# Binding DsdC: strand edges beside a hydrophobic patch

This site on DsdC, a DNA-binding transcriptional regulator from Enterobacteriaceae, poses a mixed chemical problem. A binder must pair with exposed strand backbone, cover nonpolar side chains and accommodate neighbouring charges of both signs. All structures and binding outcomes here are computed rather than measured.

Target sequence: MGAKIVAGYPEPEILDIKNQELSGTLTLYSRPSIAQCWLVPALGDFTRRYPSISLTVLTGNDNVNLQRAGIDLAIYFDDAPSAQLTHHFLMDEEILPVCSPEYAQRHALTNTVINLCHCTLLHDRQAWSNDSGTDEWHSWAQHYAVNLPTSSGIGFDRSDLAVIAAMNHIGVAMGRKRLVQKRLASGELVAPFAI

Starting 93-residue minibinder: SKKELQELGLNNARDIISALEKRIKELKKELKEAGDDSKKRKKLKKKIQFKQVLAAMFKLILERAIETFRKNPWPPPDGAYFIYLGSPAAVYG

Predicted starting complex, target first:
Amino acid sequence: MGAKIVAGYPEPEILDIKNQELSGTLTLYSRPSIAQCWLVPALGDFTRRYPSISLTVLTGNDNVNLQRAGIDLAIYFDDAPSAQLTHHFLMDEEILPVCSPEYAQRHALTNTVINLCHCTLLHDRQAWSNDSGTDEWHSWAQHYAVNLPTSSGIGFDRSDLAVIAAMNHIGVAMGRKRLVQKRLASGELVAPFAI
Amino acid sequence: SKKELQELGLNNARDIISALEKRIKELKKELKEAGDDSKKRKKLKKKIQFKQVLAAMFKLILERAIETFRKNPWPPPDGAYFIYLGSPAAVYG
Repeated sequence: MGAKIVAGYPEPEILDIKNQELSGTLTLYSRPSIAQCWLVPALGDFTRRYPSISLTVLTGNDNVNLQRAGIDLAIYFDDAPSAQLTHHFLMDEEILPVCSPEYAQRHALTNTVINLCHCTLLHDRQAWSNDSGTDEWHSWAQHYAVNLPTSSGIGFDRSDLAVIAAMNHIGVAMGRKRLVQKRLASGELVAPFAI
Repeated sequence: SKKELQELGLNNARDIISALEKRIKELKKELKEAGDDSKKRKKLKKKIQFKQVLAAMFKLILERAIETFRKNPWPPPDGAYFIYLGSPAAVYG
């Protein structure tokens, strides 16, 4: 400039321009329920801030070779992290039984755990590494000293499907608190034993 | 304690962001010092760009985790979410 333009004019804001210029590709992998409920809802802000970044979001429950599959980062839910992979704790999770308000009323579930024995249990068959298909409910019943037969019910290969079934009055699912927060707040689900 | 677990997860994301930003700074210095070696400059620019994209994603993850914790008064954990990297070189190389 030879001289600066008149005192009182601010320099242009260039931070937003730099974000819009950042380009490249990124491949994410997560379990389907994390993608649906937590990650993907947040990506709208990301794509507005970084319109030149090309995202790929892959989902699955299987352990994949992240490097061979071209995955830059993955988010898993687990009770124990893989010792063979570099991993970083992100956040805790709690599981709790959830069902629709209609189902809870129909079966008189509020603060009455014994009535679960007359309910249809909805399973995520892949909740844990090396899951037998009912381990999530079994672990919950053991932890809370509930005498509950956990070997029957309806099995799904995804937690979000079990939750959708619960919202449709089919039974009681094991909810992941951070993933069902919105549905608990809206009243589409209740946690009948949470006090 | 639950507050301690929340800070651990947030600090892990912050530490990854800090490591990426430090590495970007180092790579930018290497790029400035590379002179007329066009192959080396292209390789460094690609590395810097990828790390900037990865840092942007971790900043989003951090913001999302903070938002998630604002609505959390509940009992002890039964599991956890873990971030896995395709390669440690994505952050540290």

Each variant is built on the incumbent, the best design so far, and compared with it. Substitutions are always in the binder, and target residues are marked as such.

## The strand entrance and helices

Asp78Met alters the start of the binder's strand, where aspartate contacts target Glu94 and Ile95 and pairs with the Glu93 backbone. The variant ranks about level. Methionine reaches target Ile95, Ser139, Trp140 and His143 but loses the backbone pairing, so gain and loss may cancel.

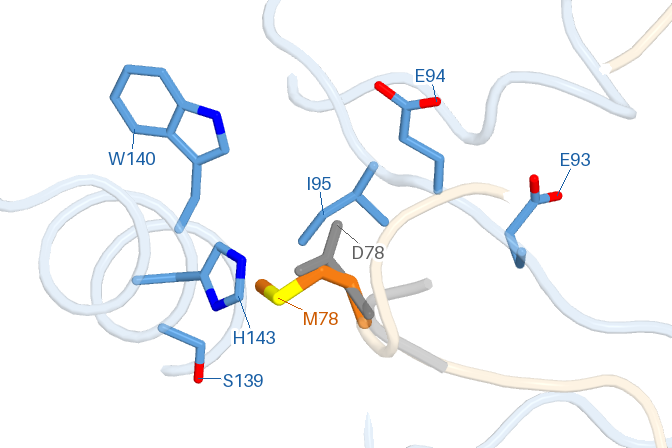
Asp78Met near target Glu93, Ile95, Trp140 and His143, with the old side chain gray, the new one orange and target residues blue. Throughout, dashed lines are the polar contacts of just the one model drawn; the text follows the consensus of the predictions, so the two can differ.

Leu8Val + Phe50Tyr + Gln52Asn changes helical residues resting on target Phe89, Asp72 and Leu22, respectively. Predicted affinity is essentially unchanged, and the starting design stays. Tyr50 adds a hydrogen bond to target Asp72, perhaps offset by the shorter Val8 drawing away from target Phe89.

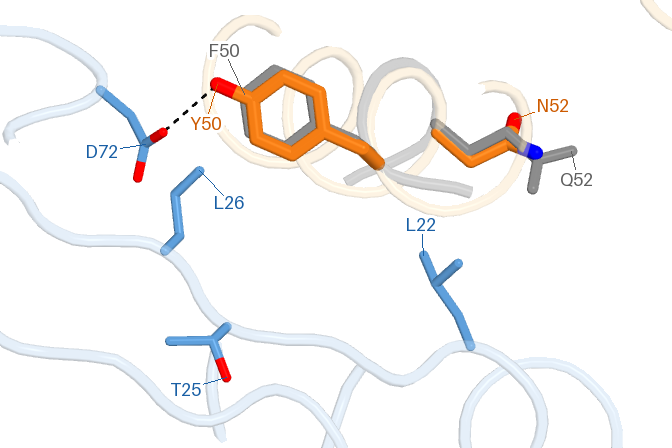
Phe50Tyr and Gln52Asn with target Leu22, Thr25, Leu26 and Asp72.

## The loop before the strand

Pro75Val replaces a proline that only grazes target Glu94 and Lys177. It outperforms the starting design in silico and becomes the incumbent. Valine lies against target Asp92, Glu93, Glu94 and Arg178, although binder Trp74 leaves target Lys177. Removing proline's ring constraint probably lets the loop settle closer.

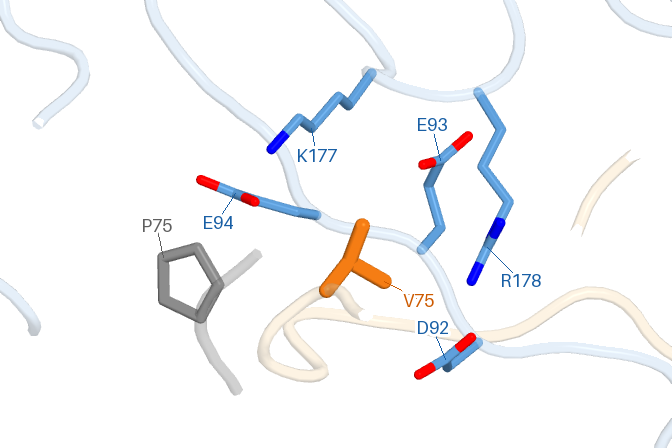
Pro75Val, with the old binder laid onto the new pose, beside target Asp92, Glu93, Glu94 and Arg178.

Trp74Asp removes a tryptophan that now lacks a stable partner. The ranking hardly moves, so Trp74 stays. Aspartate merely brushes target Glu94 and Lys177, suggesting that neither side chain contributes much.

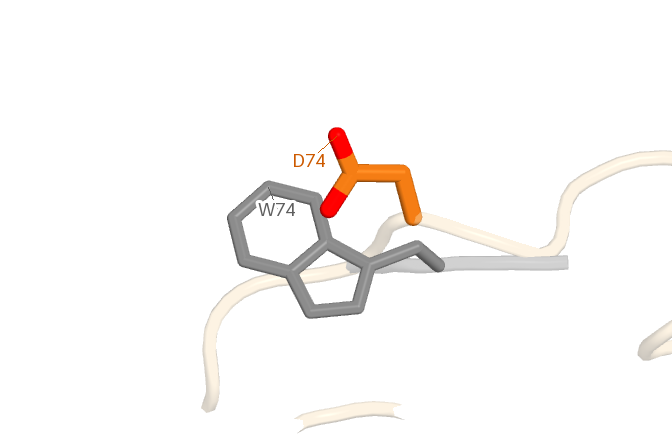
Trp74Asp, with no target residue close enough to draw.

Ala13Val + Pro76Asp + Asp78Met changes a helical alanine with no lasting contact, a proline against target Glu94, and the aspartate beside target Glu93 to Ile95. Predicted affinity is far higher, and all three substitutions join Val75 in the incumbent.

Asp76 hydrogen-bonds to target Tyr144 and, through its backbone, to target Glu94. Met78 again covers target Ile95, Ser139, Trp140 and His143, this time keeping the Glu93 pairing. Val13 scarcely reaches target Leu90. Since Asp78Met alone was neutral earlier, the remodelled loop may let methionine fit without sacrificing a backbone bond, but no single substitution can take the credit.

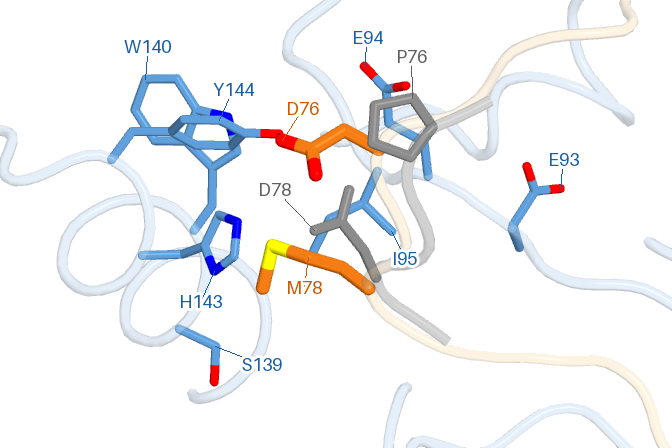
Pro76Asp and Asp78Met with target Glu93, Glu94, Trp140, His143 and Tyr144.

## Along the strand and second helix

Ile16Leu + Leu60Phe + Phe82Tyr involves three contact points: target His88, target Ala42 and Phe46, and target Ala80, Pro81, His87 and Phe89, respectively. The variant ties with the incumbent and is set aside. Leu16 and Tyr82 keep the old partners. Phe60 adds target Leu43 while binder Ala56 loses target Phe46, plausibly an even exchange.

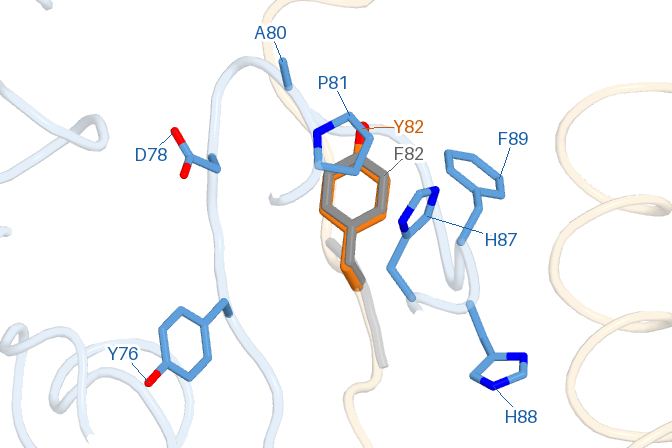
Phe82Tyr among target Tyr76, Ala80, Pro81, His87 and Phe89.

Ala80Gly trims a strand residue that touches target Phe89 and pairs with target Asp78. Predicted affinity holds steady, and alanine is retained. Glycine loses the Phe89 contact but preserves the backbone bond, so the methyl group appears dispensable.

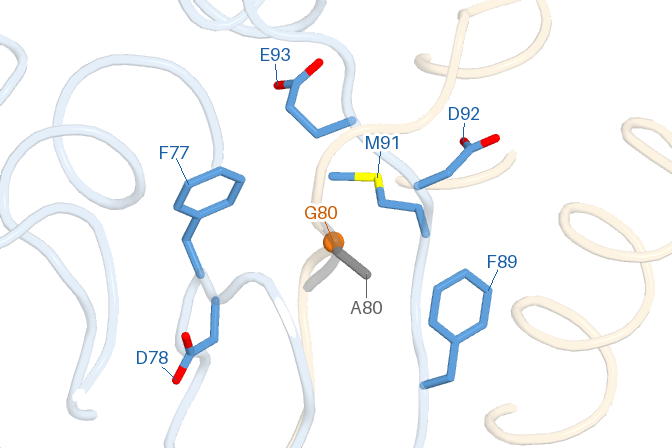
Ala80Gly beside target Asp78 and Phe89.

In Phe50Lys + Arg64Ile + Phe82Tyr, the outgoing Phe50 touches target Leu26 and Asp72, Arg64 bonds to the backbone of target Cys37 and Trp38, and Phe82 sits as before. The result ranks alongside the incumbent without replacing it. Lys50 forms a salt bridge with target Asp72, and Ile64 meets target Trp38, Leu39 and Ala42, possibly compensating for arginine's lost hydrogen bonds. Tyr82 lets go of target His87.

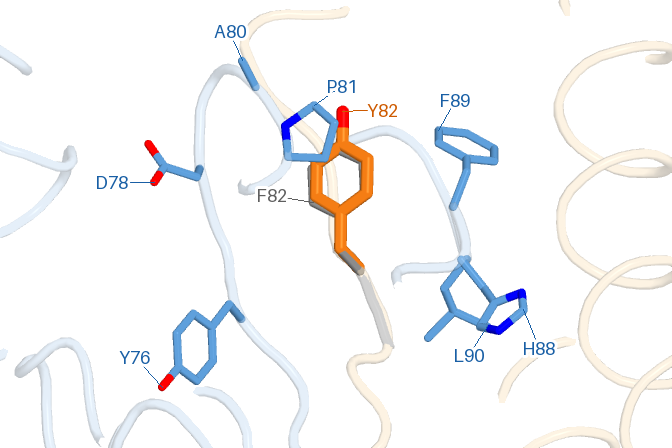
Phe82Tyr with target Tyr76, Ala80, Pro81 and Phe89.

Asp36Trp + Met57Leu + Asn72Thr replaces a noncontacting aspartate, a methionine nestled among target Leu26, Leu28, Phe46 and Leu55, and an asparagine bonded to target Arg178 and Gln181. No clear difference emerges in silico. Trp36 finds no partner, and Leu57 keeps only target Leu26 and Leu28. Added contacts from Thr72 to target Lys177 and Arg178 may balance that loss.

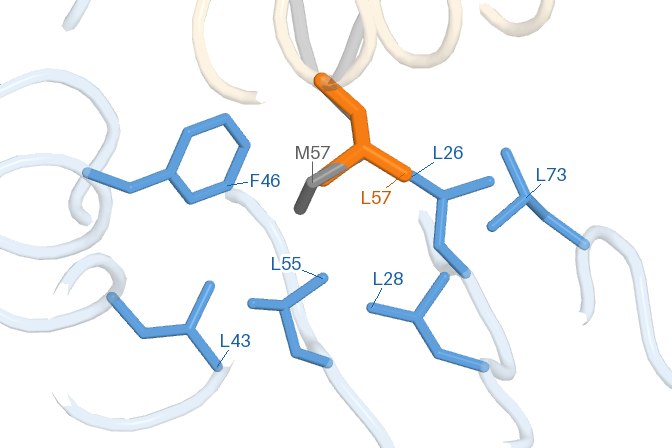
Met57Leu facing target Leu26, Leu28, Phe46 and Leu55.

Thr68Trp + Met78Tyr + Ala80Leu enlarges a threonine hydrogen-bonded to target Trp38, the methionine on target Trp140 and the alanine on target Phe89. It underperforms in silico by a wide margin. Tyr78 and Leu80 keep their predecessors' partners, whereas Trp68 trades the hydrogen bond for packing, and binder Arg64 loses its bonds to the target backbone. Bulk at position 68 may displace the helix, although the substitutions cannot be separated.

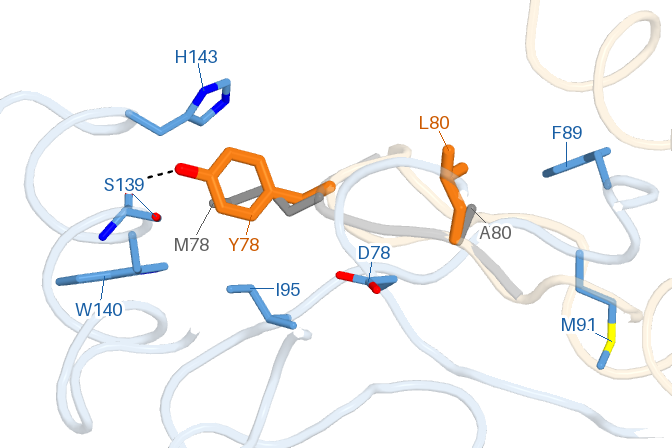
Met78Tyr and Ala80Leu with target Phe89, Ile95, Ser139, Trp140 and His143.

Arg41Val + Ile83Leu + Gly86Met changes an arginine without steady contacts, an isoleucine on target Leu90 and a glycine paired with the backbone of target Asp72. Predicted affinity is similar, and the incumbent stands. Leu83 gains target Leu73 and Ile75, while the Met86 backbone bonds to target Gln67 instead. This end of the strand seems adaptable.

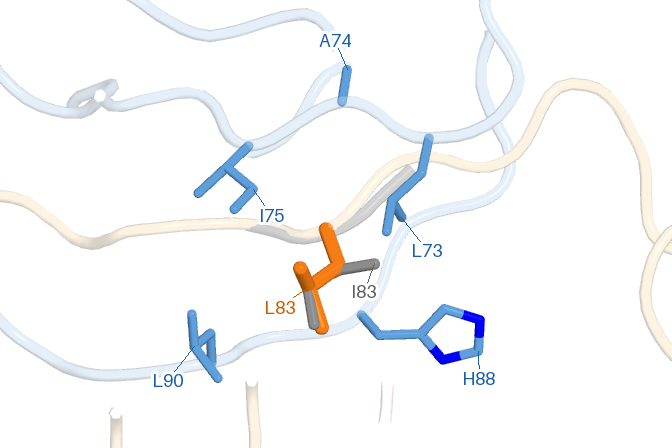
Ile83Leu near target Leu73, Ile75, His88 and Leu90.

## Where helix, loop and strand meet

Phe50His + Ile61Glu + Trp74Arg replaces the phenylalanine on target Leu26 and Asp72, an isoleucine loosely bordering target Trp38, Leu73, Ile75 and Leu90, and a tryptophan whose backbone now bonds to target Lys177. The variant ranks far worse. Glu61 brings a carboxylate against nonpolar target Ala42 and Phe46, and Arg74 approaches the like charges of target Lys177 and Arg178. Desolvation, repulsion or both could be responsible. His50, hydrogen-bonded to target Asp72, is less suspect because tyrosine and lysine were tolerated there.

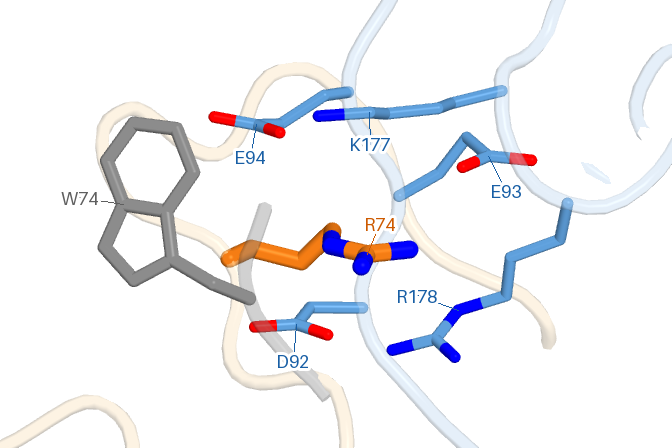
Trp74Arg near target Asp92, Glu93, Glu94, Lys177 and Arg178.

Thr68Gln + Pro77Asn + Tyr81Asp alters the threonine bonded to target Trp38, a lightly engaged proline, and a tyrosine surrounded by target Ile34, Phe77, Leu90, Met91 and Leu179 and hydrogen-bonded to Glu93. Predicted affinity is much lower. Asp81 keeps the backbone pairing but abandons most of that packing and sits near negatively charged target Glu93, the likeliest cause. Gln68 also loses the Trp38 bond and the loop sheds backbone bonds, so the attribution remains uncertain.

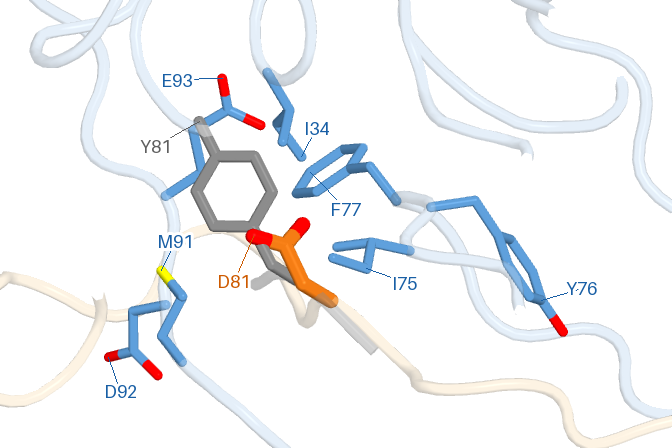
Tyr81Asp among target Ile34, Phe77, Met91 and Glu93.

## The outer stretch of the second helix

Arg41Trp replaces an arginine that makes no lasting contact with the target. The ranking is effectively the same. Tryptophan finds no steady partner either, as expected outside the interface.

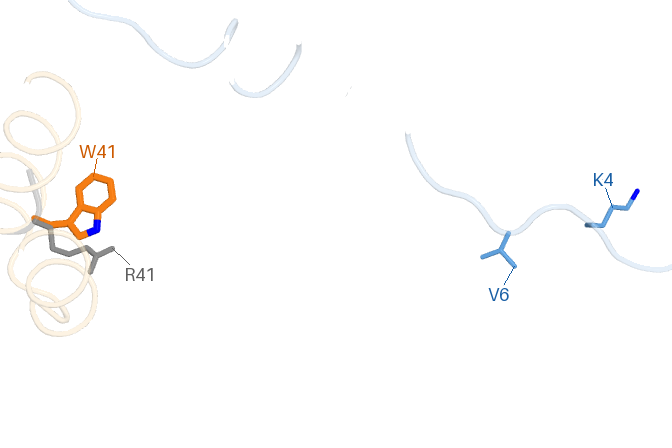
Arg41Trp with target Lys4 and Val6.

Gln52Met + Ala56Met + Leu60Glu changes a helical stripe lying across target Leu22, Tyr50, Phe46 and Ala42. In silico, it merely matches the incumbent. Met52 stays on target Leu22, while Met56 keeps only target Tyr50. Glu60 leaves target Ala42 but forms a salt bridge with target Arg49, which may explain why a charge is tolerated here.

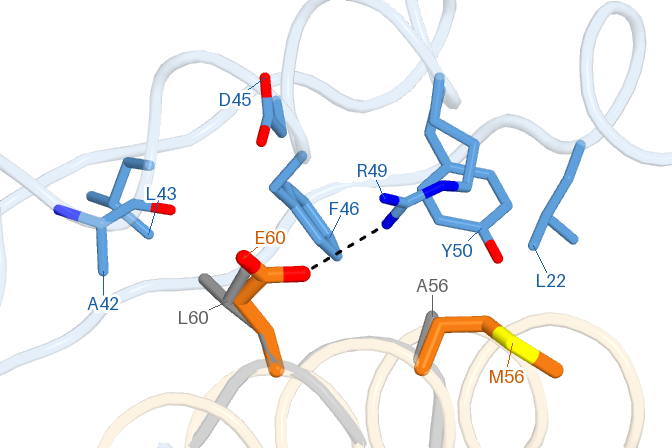
Ala56Met and Leu60Glu beside target Ala42, Phe46, Arg49 and Tyr50.

## The whole interface

The best design overall carries Ala13Val + Pro75Val + Pro76Asp + Asp78Met. It ranks far better than the start, and its interface is predicted with confidence.

Final sequence: SKKELQELGLNNVRDIISALEKRIKELKKELKEAGDDSKKRKKLKKKIQFKQVLAAMFKLILERAIETFRKNPWVDPMGAYFIYLGSPAAVYG

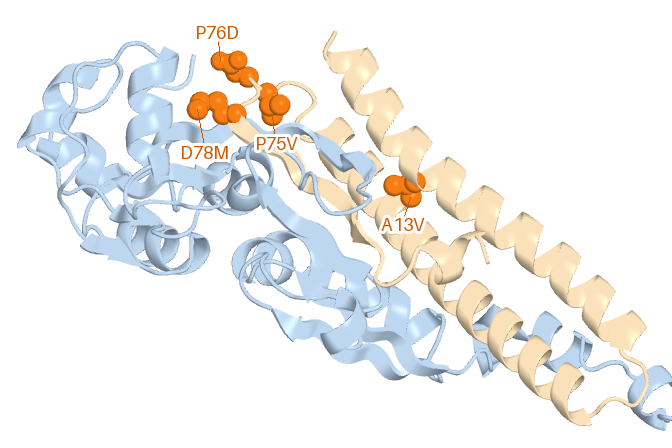
The final complex, with the target pale blue, the binder pale orange and side chains that differ from the start as orange spheres.

The predictions favor a binder strand, residues 78 to 84, that pairs with target backbone on both sides and seats an aromatic Tyr81 among nonpolar residues. Alongside it, hydrophobic binder residues such as Val53 and Met57 cover the patch around target Leu26 and Phe46, and the compact Thr68 hydrogen-bonds to target Trp38.

The predicted gains centre on the loop and strand entrance: valine at 75, then, in combination, a hydrogen-bonding aspartate at 76 and a flexible, nonpolar methionine at 78 reaching target Trp140. Binder positions 41, 50, 52 and 60 accept varied chemistry. The features to avoid, each inferred from combined substitutions, are acidic residues at 61 or 81, a positive charge at 74, and larger side chains at 68 that forfeit its hydrogen bond.